The target is a nucleoid-associated protein of the YbaB/EbfC family from Saganbacteria.

Target sequence: MIFGNIGKMGEMLKQAKLIKDAMCKIKCEGEAHGLKVFVNGEMDIIDVQIPANAEASKLAGNFREAANKALHKAKQEAAKLMQGMGGLGLPGM

Starting binder sequence: ESYREILNRPGFDGVPDFLATSLGYDSLNIRRLFDAMRRGDVRAARRYKDRAIRETERAARAHAGDADYRAQAEAFIEILDFFYDVFEKLENH

Predicted complex (target, then binder):
């Protein structure tokens, strides 16, 4: 009755945990005019590096550009991991 | 390569159907959850995820003497949280 579903559910949960672990290891960098932003798989900014020759009037724009690049890369890496889940032989997939 | 594109791939089509029917009934909350994620509606997806979890908890209480059913319901909740958490991360930032 539901024992077959228990096996399929268990495999799906294992794949979800593997993907979540891999997502926690994602670290991506974006850069604009020497300013670097680092993000993780939780989409948190984990570091910002401002170059010594930074122009104060451009810092906000450069940060926004670098941050958006880093987040875009992190989203791409996470999407690749989710694509793997769809192709890993899960029931109905 | 958005999360929504992944949700619409042929290999993924079976996941909403499997989840919606995996606990012995057809859950409209699960189907609406995936519909909301496919259209990028974060507020609706959160609402339907929460409703699906409450629905699953009620079903588990109705099967209190069935340890296998309860274990499947617990795994099911973890899987729902996984799909929503990935969706939220990729859609919001």
């Amino acid at each position: 009755m539901i024992f077959g579903n228990i096996g399929k559910m268990g495999e799906m949960l294992k794949q979800a945990k593997l993907i979540k672990d891999a997502m926690c290891k994602i670290k991506c960098e974006g850069e604009a005019h020497g300013l670097k932003v680092f993000v993780n798989g939780e989409m948190d900014i984990i570091d910002v590096q401002i170059p010594a020759n930074a122009e104060a009037s451009k810092l906000a724009g450069n940060f926004r550009e670098a941050a958006n690049k880093a987040l875009h890369k992190a989203k791409q890496e996470a999407a690749k991991l989710m694509q793997g889940m769809g192709g890993l032989g899960l029931p109905g997939m | 390569e958005s999360y929504r594109e992944i949700l619409n791939r042929p290999g993924f089509d079976g996941v909403p159907d499997f989840l919606a029917t995996s606990l012995g009934y057809d859950s409209l909350n699960i189907r609406r959850l995936f519909d909301a994620m496919r259209r990028g509606d974060v507020r609706a997806a959160r609402r339907y995820k929460d409703r699906a979890i409450r629905e699953t908890e009620r079903a588990a209480r109705a099967h209190a003497g069935d340890a296998d059913y309860r274990a499947q319901a617990e795994a099911f909740i973890e899987i729902l949280d996984f799909f929503y958490d990935v969706f939220e991360k990729l859609e919001n930032h």

All structures and changes in binding described here are computed predictions, unconfirmed by measurement.

Problem: In step 1, what does the swap F82M do in the binder's fifth helix?

Solution: The variant comes out behind in the prediction, so the starting binder remains the parent sequence, the best design so far. Binder F82 rests against target A16, I19, M82 and M85, whereas the methionine variant cannot be placed reliably. A broad, rigid ring may fill this nonpolar patch better than a flexible chain.

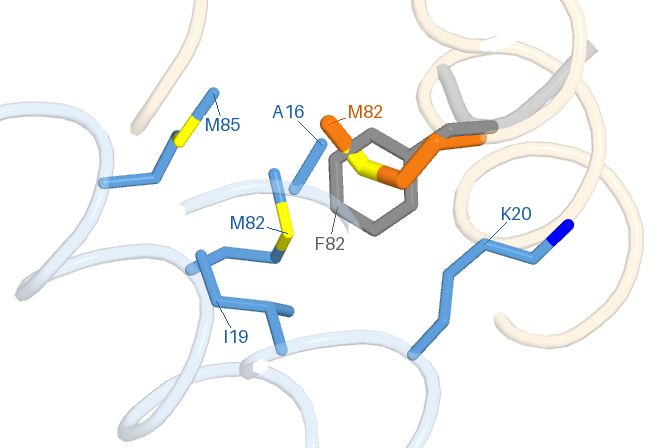
F82M, with the old side chain in gray, the new one in orange and target A16, I19, K20, M82 and M85 in blue. These views use one predicted model apiece and draw its polar contacts as dashes; the text goes by what most predictions agree on, which may be fewer bonds.

Problem: Step 2 makes V15I in the binder's second helix. What does one more carbon do?

Solution: The variant is expected to be a stronger binder and becomes the parent sequence. Both valine and isoleucine touch target M93, while nearby binder F12 gains a contact with target G86. The extra bulk may help this helix settle against the nonpolar end of the target chain.

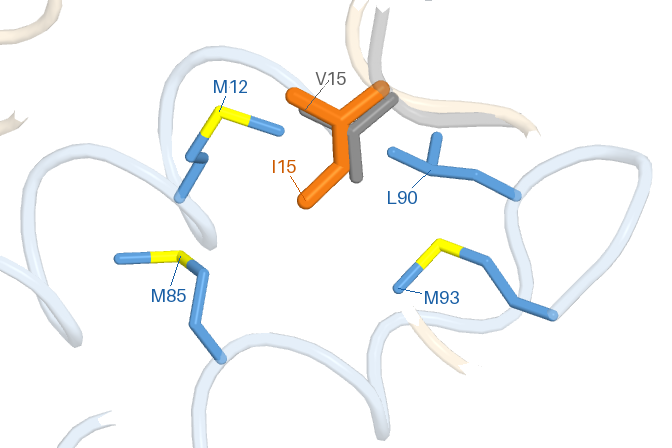
V15I beside target M12, M85, L90 and M93.

Problem: How does I15V+Q72I fare in step 3, restoring the valine and removing an amide from the fifth helix?

Solution: It falls behind in the prediction and is dropped. Binder residue 15 moves from target M93 to M12 and L90. Binder residue 72 trades target F3 for I2 while keeping I6 and M9, and binder D68 gains target I6. Undoing the previous swap could account for the loss, so the effect of Q72I is unclear.

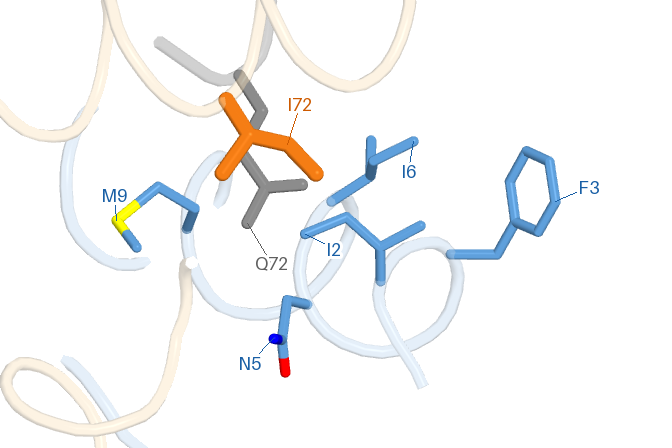
Q72I among target I2, F3, N5, I6 and M9.

Problem: What if two charged residues of the fifth helix become tyrosines, D68Y+K89Y, in step 4?

Solution: A far weaker binder is expected, and the parent sequence stays. Binder D68 has no lasting partner, but K89 lies against target E42 and forms a salt bridge with it. Tyrosine cannot supply that positive charge, a plausible cause of the loss, although the variant's placement is too uncertain to show what either ring does.

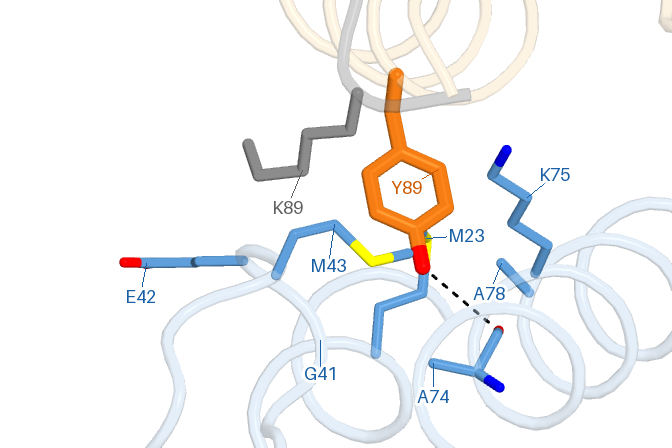
K89Y near target M23, E42, M43, K75 and A78.

Problem: Step 5 tries L90M near the end of the binder's fifth helix. Does a longer, unbranched chain matter here?

Solution: The two designs come out about level in the prediction, so leucine stays. It touches target K75, while methionine keeps that contact, adds a backbone hydrogen bond to the same residue and reaches target A79. These additions bring no clear benefit.

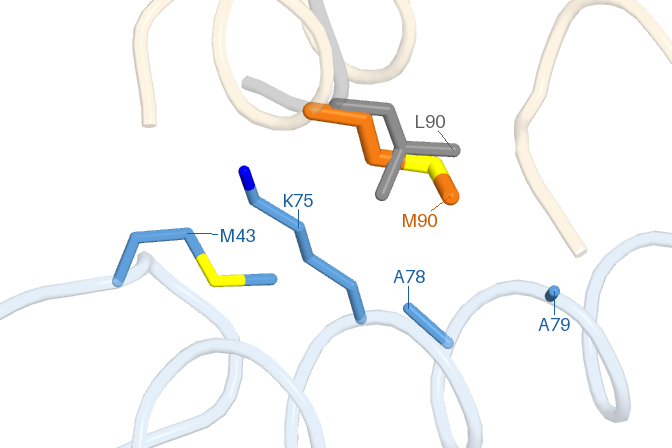
L90M beside target M43, K75, A78 and A79.

Problem: What follows in step 6 from I6L+E78Y, in the binder's first and fifth helices?

Solution: The pair comes out ahead in the prediction, and both swaps are carried forward. Binder E78 touches only target L13, whereas Y78 spreads across L13, A16 and K17. Binder residue 6 keeps target M82 and exchanges A79 for Q83. Elsewhere, binder F76 and F83 gain target F3 and M12 respectively, while binder L19 and I79 lose target M9. A ring plausibly suits leucine, alanine and the hydrocarbon stem of lysine better than a carboxylate does, but neither swap is tested alone.

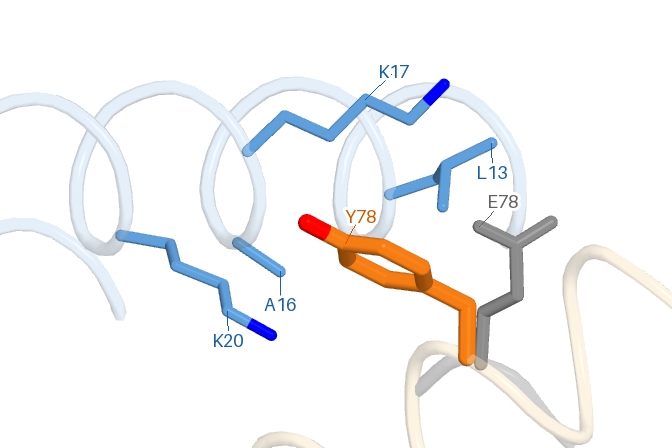
E78Y against target L13, A16, K17 and K20.

Problem: Step 7 applies I15V+Q72I to this new parent sequence. How does the pair behave here?

Solution: It lands far behind in the prediction and is discarded. Binder residue 15 touches target M12 and L90 either way, but residue 72 loses target F3 and keeps only I6. Binder F12, F76 and F83 also lose target G86, F3 and M12 respectively, which suggests that the pair loosens packing well beyond its own sites.

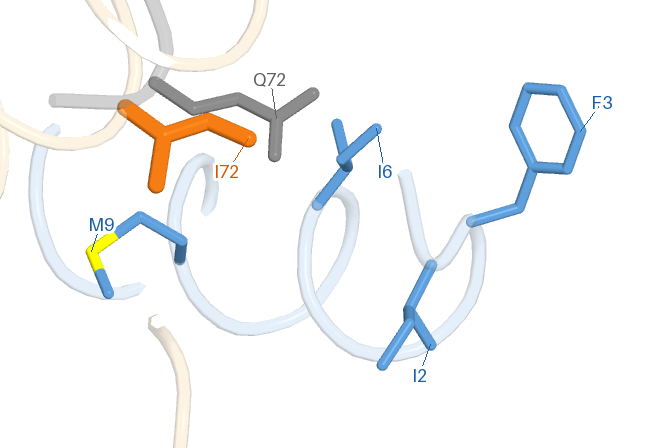
Q72I with target I2, F3, I6 and M9.

Problem: What happens in step 8 when F82L+V86F moves an aromatic ring one turn along the fifth helix?

Solution: The result is expected to be a much weaker binder and is not kept. Binder L82 touches target A16 and K20, giving up I19, M82 and M85. Binder F86 adds target I19 and A78 to the valine's partners, M23 and M82. Farther away, binder F18 trades target N5 for M93, and binder F76 loses target F3. A ring at position 86 apparently cannot stand in for one at 82.

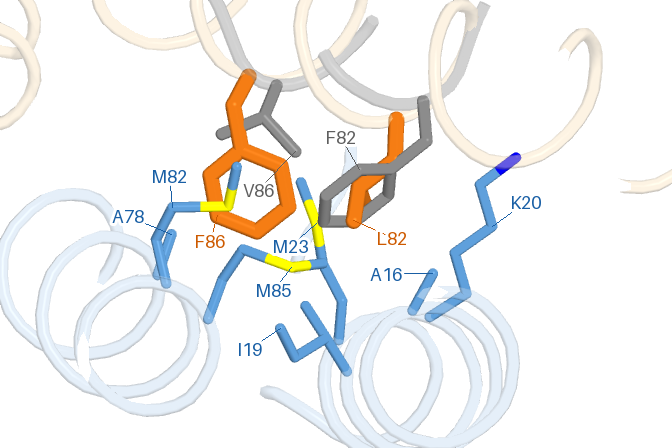
F82L+V86F among target A16, I19, K20, M23, A78, M82 and M85.

Problem: Step 9 changes a ring and a basic residue in the fifth helix. Where does F76I+K89R land?

Solution: Predicted binding is about the same, and the parent sequence is unchanged. Binder R89 loses target M43 but preserves the salt bridge to E42, so either positive side chain seems to serve. Binder I76 keeps target M9 and loses F3. New contacts from binder L19 to target M9 and M12, and from binder A75 to target M9, may offset the losses.

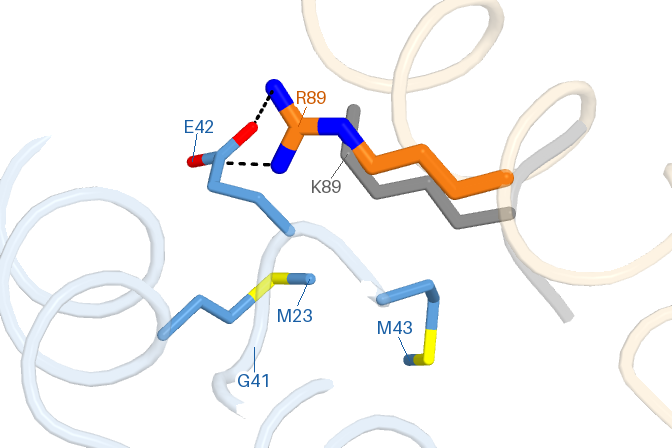
K89R near target M23, G41, E42 and M43.

Problem: In step 10, Y3I+K89F takes a ring from the first helix and adds one to the fifth. What is the effect?

Solution: The prediction puts this variant far behind, and it is set aside. Binder F89 touches target M43, A78 and M82, but the salt bridge to E42 is gone. Binder Y3 leans on target M82, whereas I3 finds no stable partner. Binder L6 and F82 also lose target M82, and binder L90 loses target K75. As in step 4, removing the charge at 89 accompanies a large loss, though the other swap may contribute.

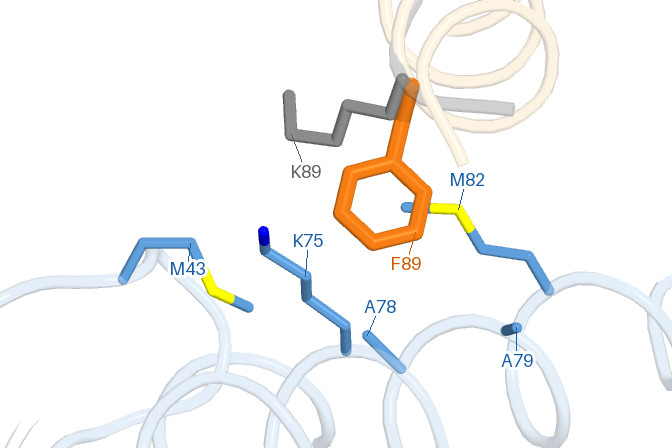
K89F, with the old binder laid onto the new pose, near target M43, K75, A78, A79 and M82.

Problem: How does the fifth helix take A75V+Y78M in step 11?

Solution: This design is expected to bind far more weakly, so neither swap is retained. In the parent sequence, binder A75 sits against target L13, and Y78 covers target L13, A16 and K17. The variant gives no dependable arrangement to compare. Valine might crowd the site or strain the helix, and methionine lacks the ring's flat surface, but both explanations are conjecture.

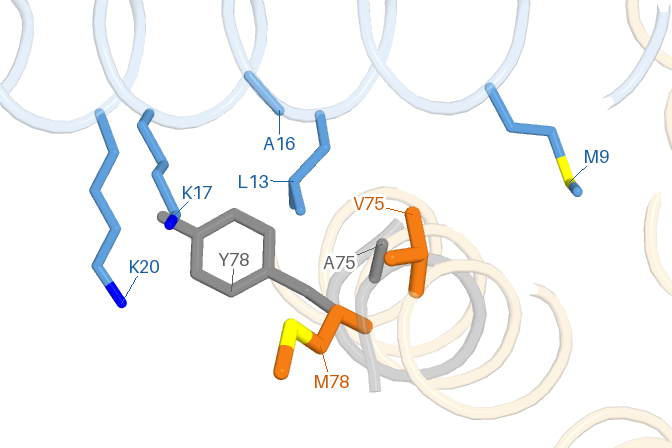
A75V+Y78M beside target M9, L13, A16, K17 and K20.

Problem: Step 12 shortens two side chains on the fifth helix. What comes of Q72N+F82I?

Solution: It trails by a wide margin in the prediction and is dropped. Binder Q72 contacts target F3 and I6, while N72 only grazes M9. Binder I82, like the leucine of step 8, touches target A16 and K20 but misses I19, M82 and M85. Methionine, leucine and isoleucine at binder position 82 all appear in losing designs, suggesting that being nonpolar is not enough there.

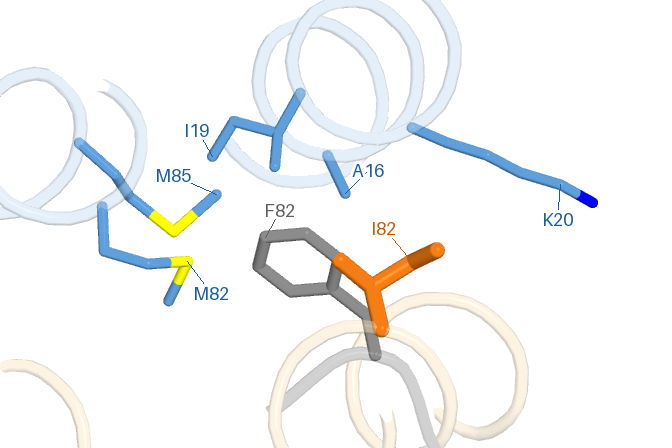
F82I among target A16, I19, K20, M82 and M85.

Problem: What does Q72M+F76Q do in step 13, shifting a polar amide one turn along the same helix?

Solution: Neither design leads in the prediction, so the parent sequence holds. Binder M72 loses target F3, keeps I6 and adds I2, N5 and M9. Binder Q76 retains target M9 but not F3. Meanwhile binder L19 gains target M9 and M12, and binder S22 forms a backbone hydrogen bond to target N5. The start of the target chain seems to accept more than one packing arrangement.

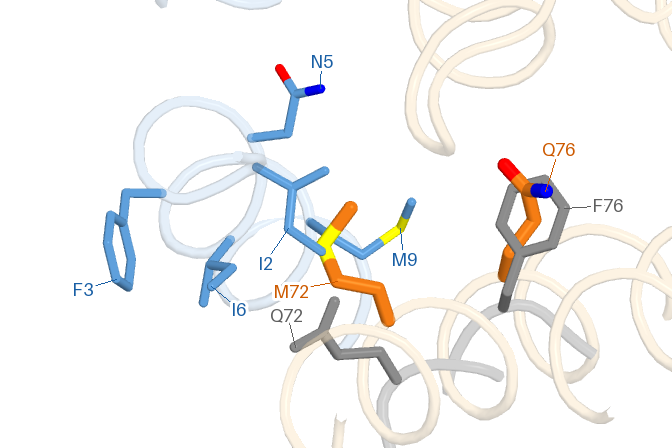
Q72M+F76Q with target I2, F3, N5, I6 and M9.

Problem: Step 14 introduces a negative charge into the binder with Q72E. How does it compare?

Solution: It is expected to bind about as well as the parent sequence and is not adopted. Glutamate touches target F3 and I6 just as glutamine does, perhaps because the two share a length and a hydrocarbon stem. Elsewhere, binder I79 gains target M9 and binder F83 loses target M12.

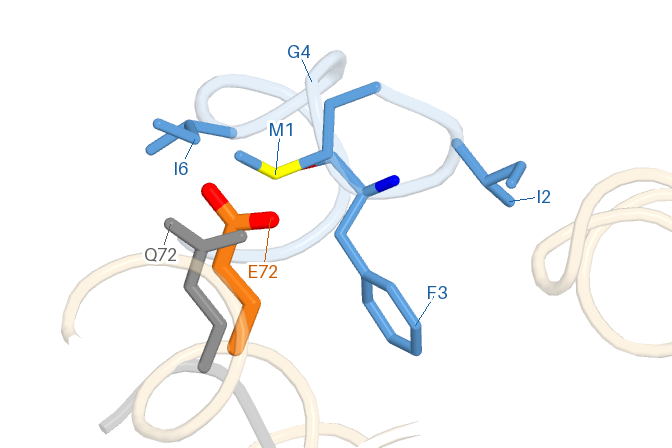
Q72E near target M1, I2, F3, G4 and I6.

Problem: What is the result of placing methionines in the first and fifth helices, Y3M+I79M, in step 15?

Solution: A weaker binder is expected, and both swaps are left out. Binder M3 fails to hold the tyrosine's contact with target M82. Binder M79 keeps target M12 and L13 and adds A16, but binder Y78 loses that same alanine and binder A75 loses target L13. The longer chain may displace its neighbors, or the missing ring may matter more; this pair cannot separate the two.

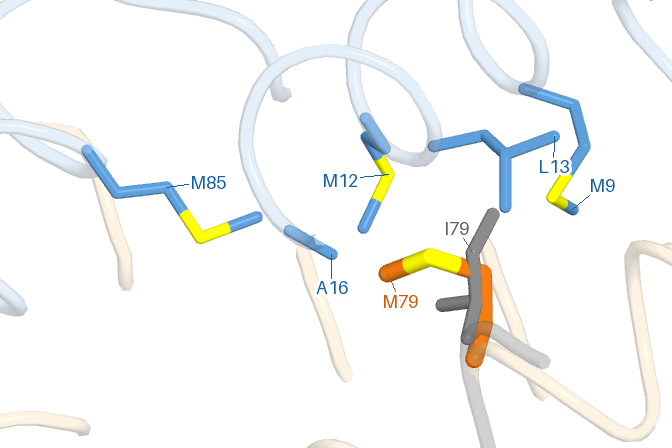
I79M against target M9, M12, L13, A16 and M85.

Problem: Step 16 combines D85Y+L90M toward the end of the fifth helix. How does the design respond?

Solution: It moves ahead in the prediction and becomes the parent sequence. Binder D85 only brushes target K20, whereas Y85 lies against K20, M23 and E42 and hydrogen bonds to E42. Binder residue 90 shifts from target K75 to A79, and binder K89 gains target M23. Tyrosine offers a ring for packing and a hydroxyl for the glutamate, which aspartate would tend to repel. Since L90M alone is neutral in step 5, D85Y is the likelier contributor, though that comparison uses an earlier parent sequence.

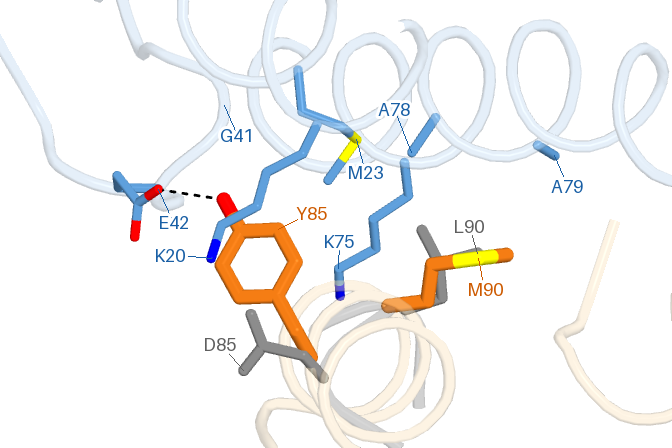
D85Y+L90M among target K20, M23, E42, K75 and A79.

Problem: What does I15V do by itself in the binder's second helix in step 17?

Solution: Valine comes out behind in the prediction, so isoleucine stays. Binder I15 rests on target L90, which V15 scarcely reaches. Binder F12 loses target M82, Q83 and M85, although binder Y3 gains target M82. Together with step 2, this suggests that the larger side chain helps hold binder F12 against the target.

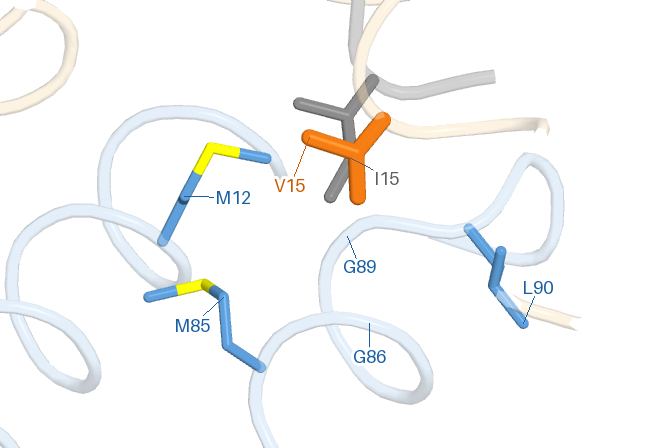
I15V beside target M12, M85, G86, G89 and L90.

The best design overall is the one from step 16, carrying I6L+V15I+E78Y+D85Y+L90M. It is expected to be a far stronger binder than the starting design, and its interface is modelled with confidence.

Final binder sequence: ESYRELLNRPGFDGIPDFLATSLGYDSLNIRRLFDAMRRGDVRAARRYKDRAIRETERAARAHAGDADYRAQAEAFIYILDFFYYVFEKMENH

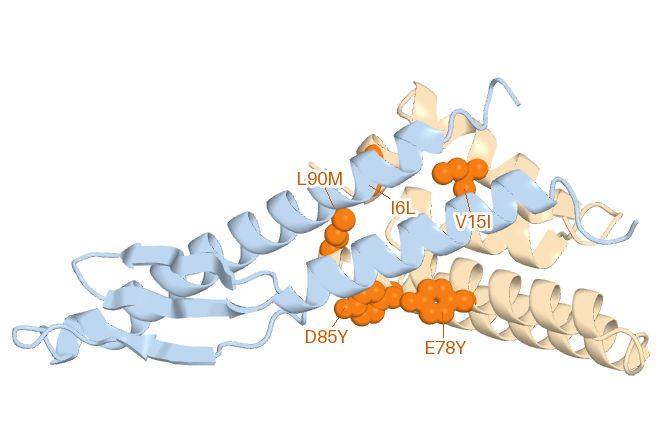
The final complex, with the target in pale blue, the binder in pale orange and the side chains that differ from the start as orange spheres.

For this target, the predictions favor a long helix that presents aromatic and other nonpolar side chains to a methionine-rich surface. At its center they favor phenylalanine at binder position 82, spanning target A16, I19, K20, M82 and M85, supported by binder I79, F83 and V86. Tyrosines flank it, each introduced alongside another swap: binder Y78 covers target L13, A16 and K17, and binder Y85 pairs packing with a hydrogen bond to target E42. That glutamate also appears to call for lysine or arginine at binder position 89.

On the binder's second helix, isoleucine is preferred to valine at 15, with F12 and F18 making broad contacts on either side. Binder positions 72 and 76, facing the start of the target chain, tolerate some polar and some nonpolar replacements.

The predictions argue against replacing the ring at binder position 82 with an aliphatic chain, or the charge at 89 with a ring. On the evidence of paired swaps only, they also discourage removing binder Y3, putting isoleucine or asparagine at 72, and combining a larger residue at 75 with the loss of Y78. A side chain that reaches more of the target is not favored for that alone, especially when its neighbors lose their own contacts.